# Reshaping a minibinder against a Rieske protein

The surface this binder covered was mostly loop, a mixture of exposed aromatic rings, polar side chains and accessible backbone, bordered by a few strand residues. It belonged to a Rieske (2Fe-2S) protein from Psychroserpens, and the binder was a 92-residue, four-helix miniprotein.

The target, possibly one domain of the protein: MRFVIPKIQHLKKTLLMLPIFFLTNCGSDDNINNCNFLFNVGVNATLNLNLPEYSQLLFTSNSVYVPNQGNAGIYVTNVGNDNYRAWDAADPNHAPSSCSLLQIDGANVTCGCADQNEYSLFTGQSLGDQLQCGLKEYRVTLSGANLVISN

The starting binder: QPEYGFYAQIIAAGGAAGRELLEEQYQKVIRQLERQIYEVLRRIDESGSEEDEEELEQLMRQWLEFKKALEALQAMSPEEWEEFVEKLRRRQ

This is the structural model for those sequences.
């Protein structure tokens, strides 16, 4: 009667054999819809690209930080061809805390927590090891010289 | 819908009121995760799919993270709390 084996013990052994599933490292492997670390907070910002504080967004790979939005502010990045992406500045793989603020370095951000999770501002995907969650993304619409960021 | 800038709300409330806001959010998320965990455990008892077991592991990892964050927050002195808020203010 081997059908009464404790699920937990077999699950641990099965999970150790599941590294093969990490070979499919599309964004769907992180499954942003199952990510419950960050708070559901409103975003509504308008950036006028003609203003000096936002003019660096006219160039590909440049970013600006917009405070007072989402969990920990947002990063807005020019990803080329008049396309912009907007990300929460809180590490999506941690409960919001003082260490989980993402610090920008070029086109990447790094968590201040001990694991130092790192992400691309172009893709929102973790760099290095695959993590459960990618960056929390907000909607961006360009209308004339105005970027409108919302959720 | 929640107001904009959660950490901005923490800064604006200040002192004990800001700390209470964060504590309440941690507790709310913990309760939501506990409900989801109980639902997944019921599904596992019924059918035991690999997807449900993966979901349980993810939920328990998230639950543990929030439990640790809540415990750390509750252990902060008033001075440590004010330093936390000042760090947020400098980032904003």
């Amino acid at each position: 009667m081997r059908f009464v084996i404790p699920k937990i013990q077999h699950l641990k052994k099965t999970l150790l054999m599941l590294p093969i599933f990490f070979l499919t490292n599309c964004g769907s492997d992180d499954n942003i819809n199952n990510c419950n670390f960050l708070f559901n907070v409103g975003v509504n910002a308008t950036l006028n690209l003609n203003l000096p504080e936002y003019s660096q967004l006219l160039f590909t790979s440049n970013s600006v930080y917009v405070p007072n939005q989402g969990n920990a502010g947002i990063y807005v990045t020019n990803v080329g061809n008049d396309n912009y992406r907007a990300w929460d500045a809180a590490d999506p793989n941690h409960a919001p805390s003082s260490c989980s603020l993402l610090q920008i370095d070029g086109a990447n951000v790094t968590c201040g927590c001990a694991d130092q999770n790192e992400y691309s501002l172009f893709t929102g995907q973790s760099l290095g090891d695959q993590l459960q969650c990618g960056l929390k993304e907000y909607r961006v619409t360009l209308s004339g010289a105005n970027l409108v960021i919302s959720n | 819908q929640p107001e904009y800038g959660f950490y901005a709300q923490i800064i604006a409330a200040g002192g004990a009121a800001g700390r209470e806001l964060l504590e309440e959010q941690y507790q709310k998320v913990i309760r939501q995760l506990e409900r989801q965990i109980y639902e997944v455990l019921r599904r596992i008892d019924e059918s035991g799919s690999e997807e449900d077991e993966e979901e349980l592991e993810q939920l328990m990892r998230q639950w543990l993270e929030f439990k640790k964050a809540l415990e750390a927050l509750q252990a902060m002195s008033p001075e440590e709390w004010e330093e936390f808020v000042e760090k947020l203010r400098r980032r904003q």

Every structure and change in binding here came from computer modelling, not measurement. Each round made replacements in the best design so far, the template, and was judged against it.

## Round 1: Phe84Tyr

We began in helix 4, where the binder's Phe84 rested on target Ser97 and Ser98. Tyrosine there made a poorer predicted binder. It kept both contacts and added a hydrogen bond to the Ser98 backbone, so the contacts did not explain the loss.

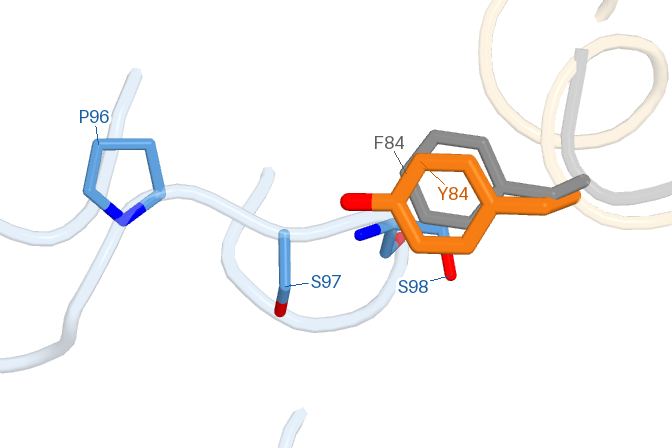
Phe84Tyr beside target Pro96, Ser97 and Ser98, with the old side chain gray, the new one orange and the target blue. In every panel, a dashed line is a polar contact in that particular model; the text goes by what most predictions agree on, which may be fewer bonds.

## Round 2: Leu22Pro

Leu22, in helix 2, leaned on the target's Phe39. With proline, the design was a far poorer predicted binder. That contact vanished, the pose shifted, and binder Tyr4 left target residues 42 to 44. Lacking a backbone NH, proline probably disturbed the helix.

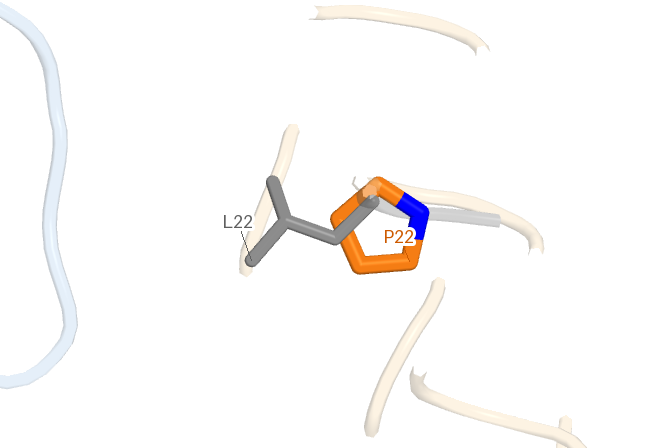
Leu22Pro, with no target residue close enough to be drawn.

## Round 3: Glu65Phe

Glu65, in helix 3, lay against target Phe37, His94 and Ala95, hydrogen bonding to His94 and the Ala95 backbone. Phenylalanine gave a much poorer predicted binder, which could not be placed reliably. The ring could make neither bond and may have been too bulky.

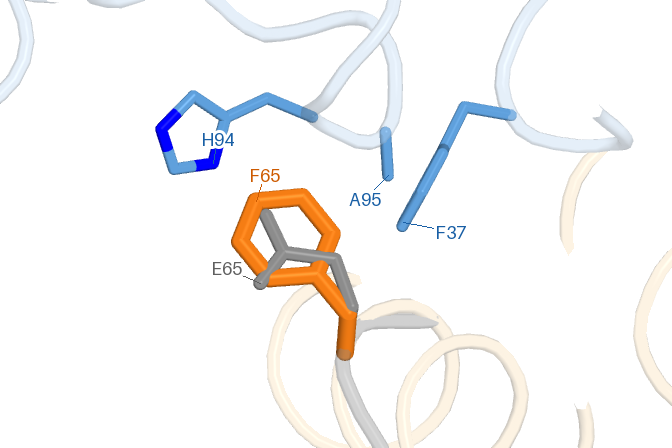
Glu65Phe laid onto the template's pose, near target Phe37, His94 and Ala95.

## Round 4: Glu65Tyr

Next, tyrosine replaced that same hydrogen-bonding glutamate. It too was a far poorer predicted binder, with an uncertain pose. A hydroxyl on a rigid ring apparently could not stand in for a slender, flexible polar side chain.

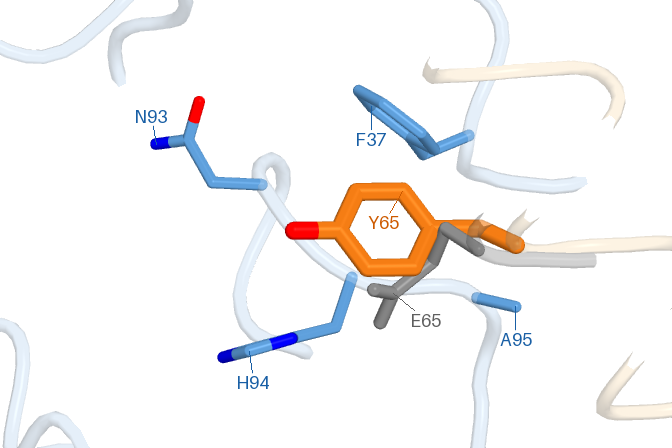
Glu65Tyr with target Phe37, Asn93, His94 and Ala95.

## Round 5: Gln1Ser, Phe6Met and Gln25Ala

The binder's Gln1 had no lasting contact. Phe6, in helix 1, touched target Phe39 and Val41 and paired backbones with Gly70, while Gln25, in helix 2, also touched Phe39. The triple replacement was about as good a predicted binder as the template, which stayed. Although the pose moved and some hydrogen bonds elsewhere changed, Met6 and Ala25 kept their predecessors' contacts, suggesting some latitude at these positions.

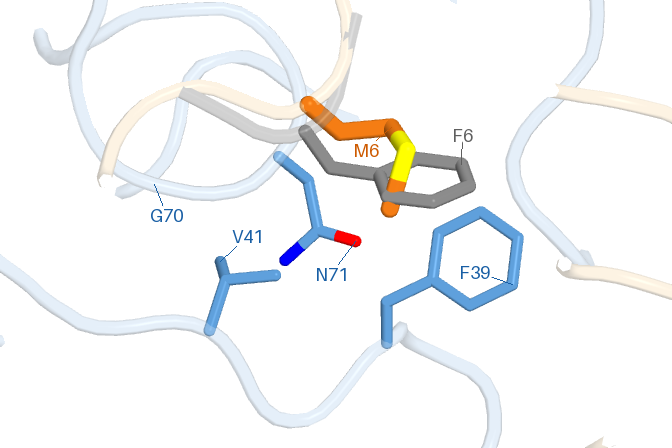
Phe6Met with target Phe39, Val41, Gly70 and Asn71.

## Round 6: Pro2Ile, Tyr7Asp and Ala8Val

Pro2 had no steady partner. In helix 1, Tyr7 sat against target Ala72, Pro96 and Leu101 and hydrogen bonded to the Asn71 and Ser97 backbones, and Ala8 touched Asn68. Together the replacements produced a far poorer predicted binder, with no dependable pose. Putting a charge among nonpolar neighbours was a plausible cause, but no replacement was tested alone.

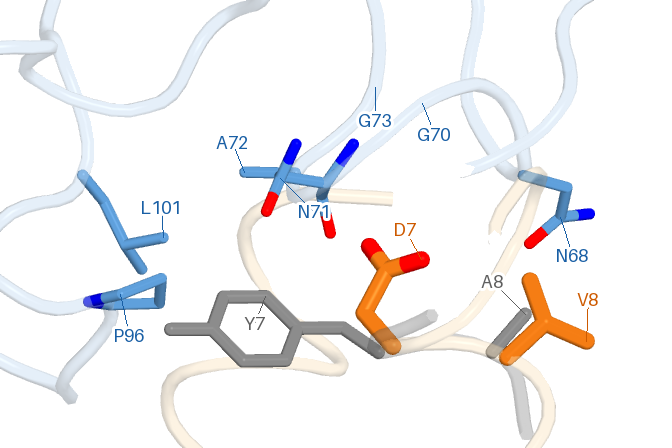
Tyr7Asp and Ala8Val laid onto the template's pose, near target Asn68, Asn71, Ala72, Pro96 and Leu101.

## Round 7: Glu53Tyr

Glu53, in helix 3, made no consistent target contact. The tyrosine variant was neither a better nor a poorer predicted binder, and was set aside. The ring found no steady partner either, presumably because it lay outside the interface.

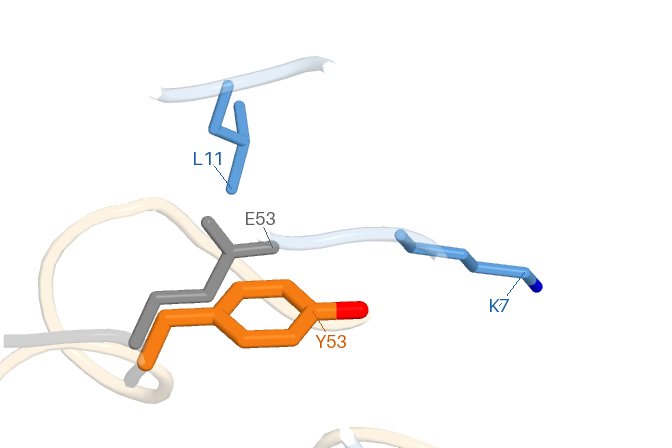
Glu53Tyr with target Lys7 and Leu11.

## Round 8: Tyr26Leu

From helix 2, Tyr26 pressed against target Phe39 and hydrogen bonded to the Pro96 backbone. Leucine left a much poorer predicted binder whose placement was unresolved. Tyrosine had bridged two target loops, and leucine probably lacked both the reach and the hydroxyl for that job.

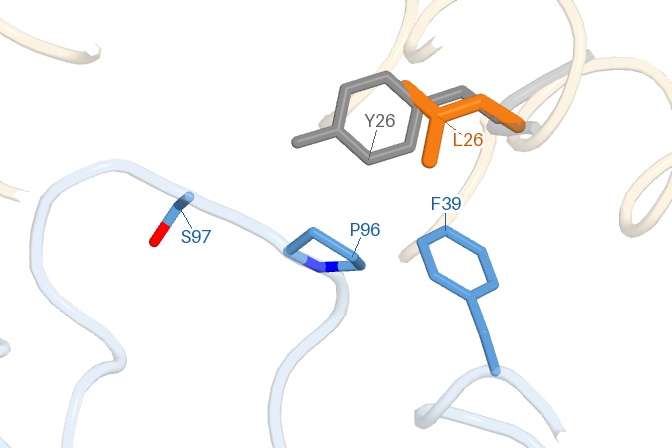
Tyr26Leu with target Phe39, Pro96 and Ser97.

## Round 9: Glu54Met

Glu54, in helix 3, had no regular partner on the target. Methionine gave a comparable predicted binder and was not kept. It too stayed clear of steady contact, and small rearrangements around binder Tyr4 and Gly5 seemed to matter little.

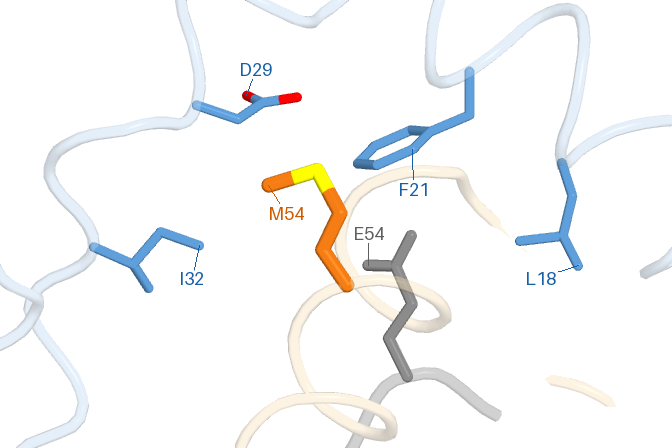
Glu54Met with target Leu18, Phe21, Asp29 and Ile32.

## Round 10: Val29Asn

Val29, in helix 2, was another neighbour of target Phe39. Asparagine made a better predicted binder, and this became the template. Asn29 still touched Phe39 and also hydrogen bonded to the target's Asn36 backbone, while binder Gln58 gained a bond to Asn34. A small amide likely suited this boundary between an aromatic ring and a polar loop.

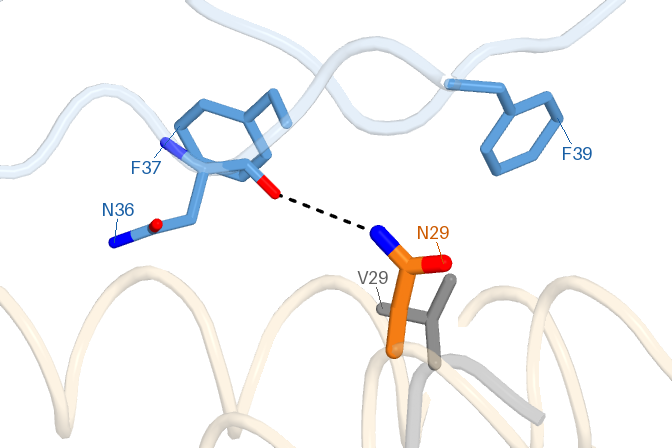
Val29Asn with target Asn36, Phe37 and Phe39.

## Round 11: Tyr7Phe

In the new template, Tyr7 touched target Ala72 and Leu101 and hydrogen bonded to the Ser97 backbone. Removing its hydroxyl yielded a better predicted binder, which was carried forward. The pose shifted, and Phe7 nestled against Ala72, Pro96, Ser97 and Leu101, with a backbone bond to Asn71. The plain ring may have settled more comfortably into this largely nonpolar site.

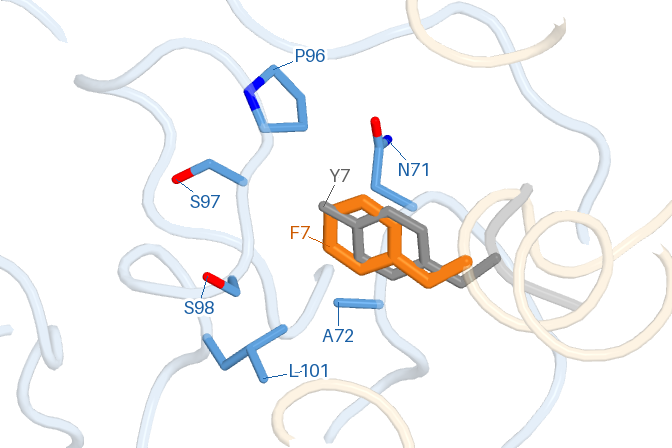
Tyr7Phe with target Asn71, Ala72, Pro96, Ser97, Ser98 and Leu101.

## Round 12: Tyr4Asn, Gln58Val and Arg91Phe

Tyr4, in the binder's opening loop, covered target Gly42, Val43 and Asn44. Gln58, in helix 3, hydrogen bonded to target Gln132, and Arg91, in helix 4, touched target Tyr65 and Leu101. The combination was a better predicted binder and took over as the template.

Asn4 now bonded to target Gln69, and Val58 still touched Gln132, though binder residues 58, 61 and 62 each lost a hydrogen bond. Phe91 spread across target Tyr65, Ala72, Ala89, Leu101, Leu102 and Gln103. Covering that mostly hydrophobic patch was an appealing explanation, but the credit belonged to the three jointly.

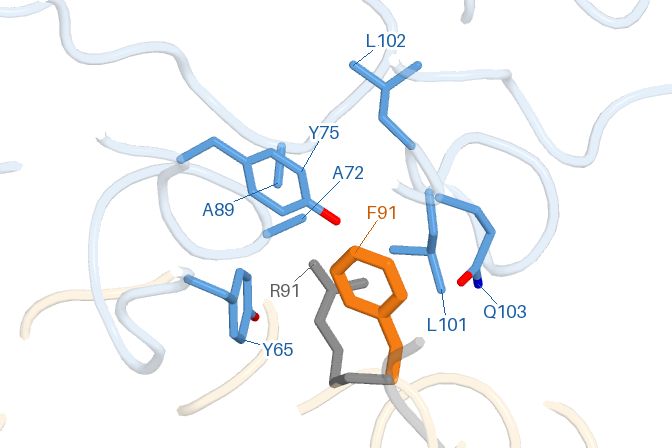
Arg91Phe with target Tyr65, Ala72, Tyr75, Ala89, Leu101, Leu102 and Gln103.

## Round 13: Phe66Asn

Phe66, in helix 3, fitted against target Phe37, Phe39, Ala95 and Pro96. The asparagine version was a poorer predicted binder. Asn66 only grazed the target, and neighbouring Glu65 lost its bond to the Ala95 backbone. The amide was probably too small and polar for this nonpolar cluster.

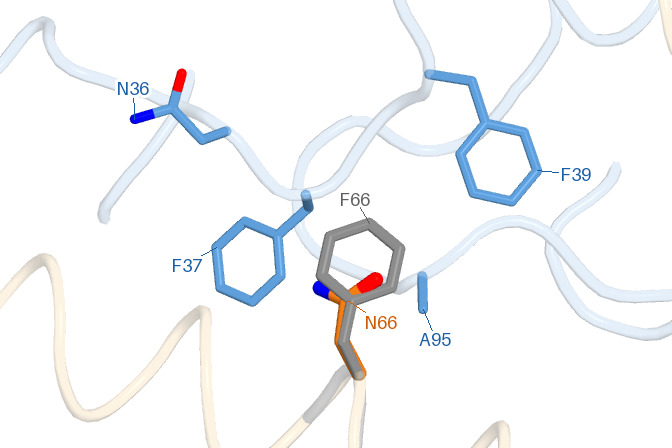
Phe66Asn with target Asn36, Phe37, Phe39 and Ala95.

## Round 14: Phe84Val

Back in helix 4, Phe84 still lay on target Ser97 and Ser98. Valine proved a similar predicted binder, and the template was unchanged. Val84 merely brushed Ser98, so the ring's contact with these serines apparently contributed little.

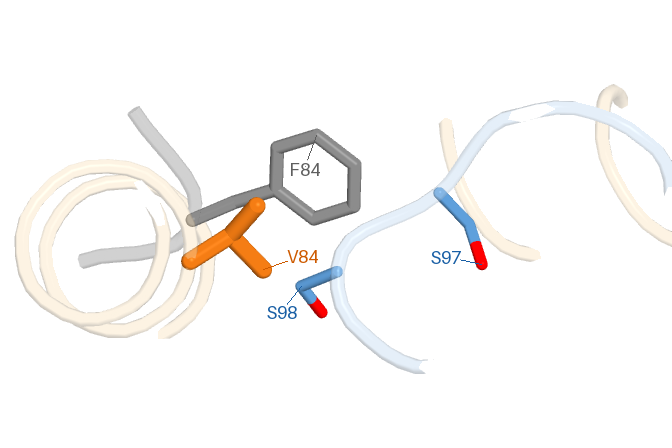
Phe84Val with target Ser97 and Ser98.

## Round 15: Glu65Gln

Glu65 still touched target Phe37 and hydrogen bonded to His94 and the Ala95 backbone. With glutamine, the design was an essentially equivalent predicted binder, so glutamate stayed. Gln65 retained both bonds and the Phe37 contact. Taken with the two aromatic replacements, this suggested that shape and hydrogen bonding mattered more than charge.

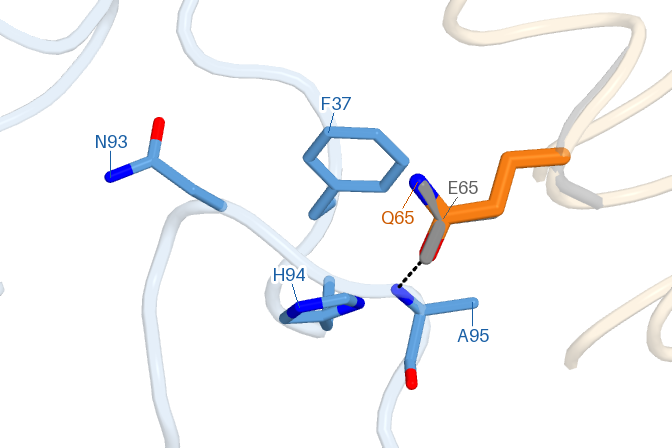
Glu65Gln with target Phe37, Asn93, His94 and Ala95.

## The resulting design

The best design came from round 12 and carried Tyr4Asn, Tyr7Phe, Val29Asn, Gln58Val and Arg91Phe. It was a far better predicted binder than the start, with a confidently modelled interface, although Asn29's bond to target Asn36 no longer appeared.

Its sequence: QPENGFFAQIIAAGGAAGRELLEEQYQKNIRQLERQIYEVLRRIDESGSEEDEEELEVLMRQWLEFKKALEALQAMSPEEWEEFVEKLRRFQ

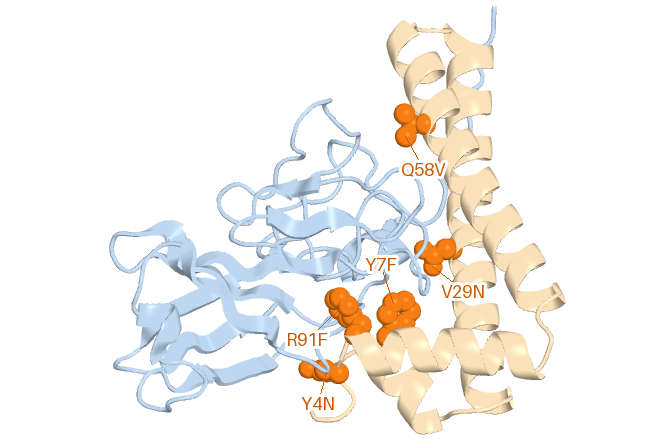
The whole final complex, with the target pale blue, the binder pale orange and the side chains that differ from the start as orange spheres.

## What this target wants

The predictions favored aromatic rings on the target's nonpolar patches: binder Phe66 among Phe37, Phe39 and Pro96, Tyr26 bridging Phe39 and the Pro96 backbone, and Phe7 against Ala72, Pro96 and Leu101. Phe91 over target Tyr65 and Leu101 fitted that pattern, though it was never tested alone. They also favored slim polar side chains beside the polar loops, with glutamate or glutamine at binder position 65 facing target His94, and asparagine at 29 near target Asn36.

They disfavored rings at binder position 65, leucine at 26, asparagine at 66, proline at 22, tyrosine at 84 and possibly a charge at 7. Positions 53 and 54 seemed indifferent, and 84 tolerated valine. An extra hydrogen bond did not guarantee stronger predicted binding; what the predictions rewarded was a side chain matched to the size and polarity of its site.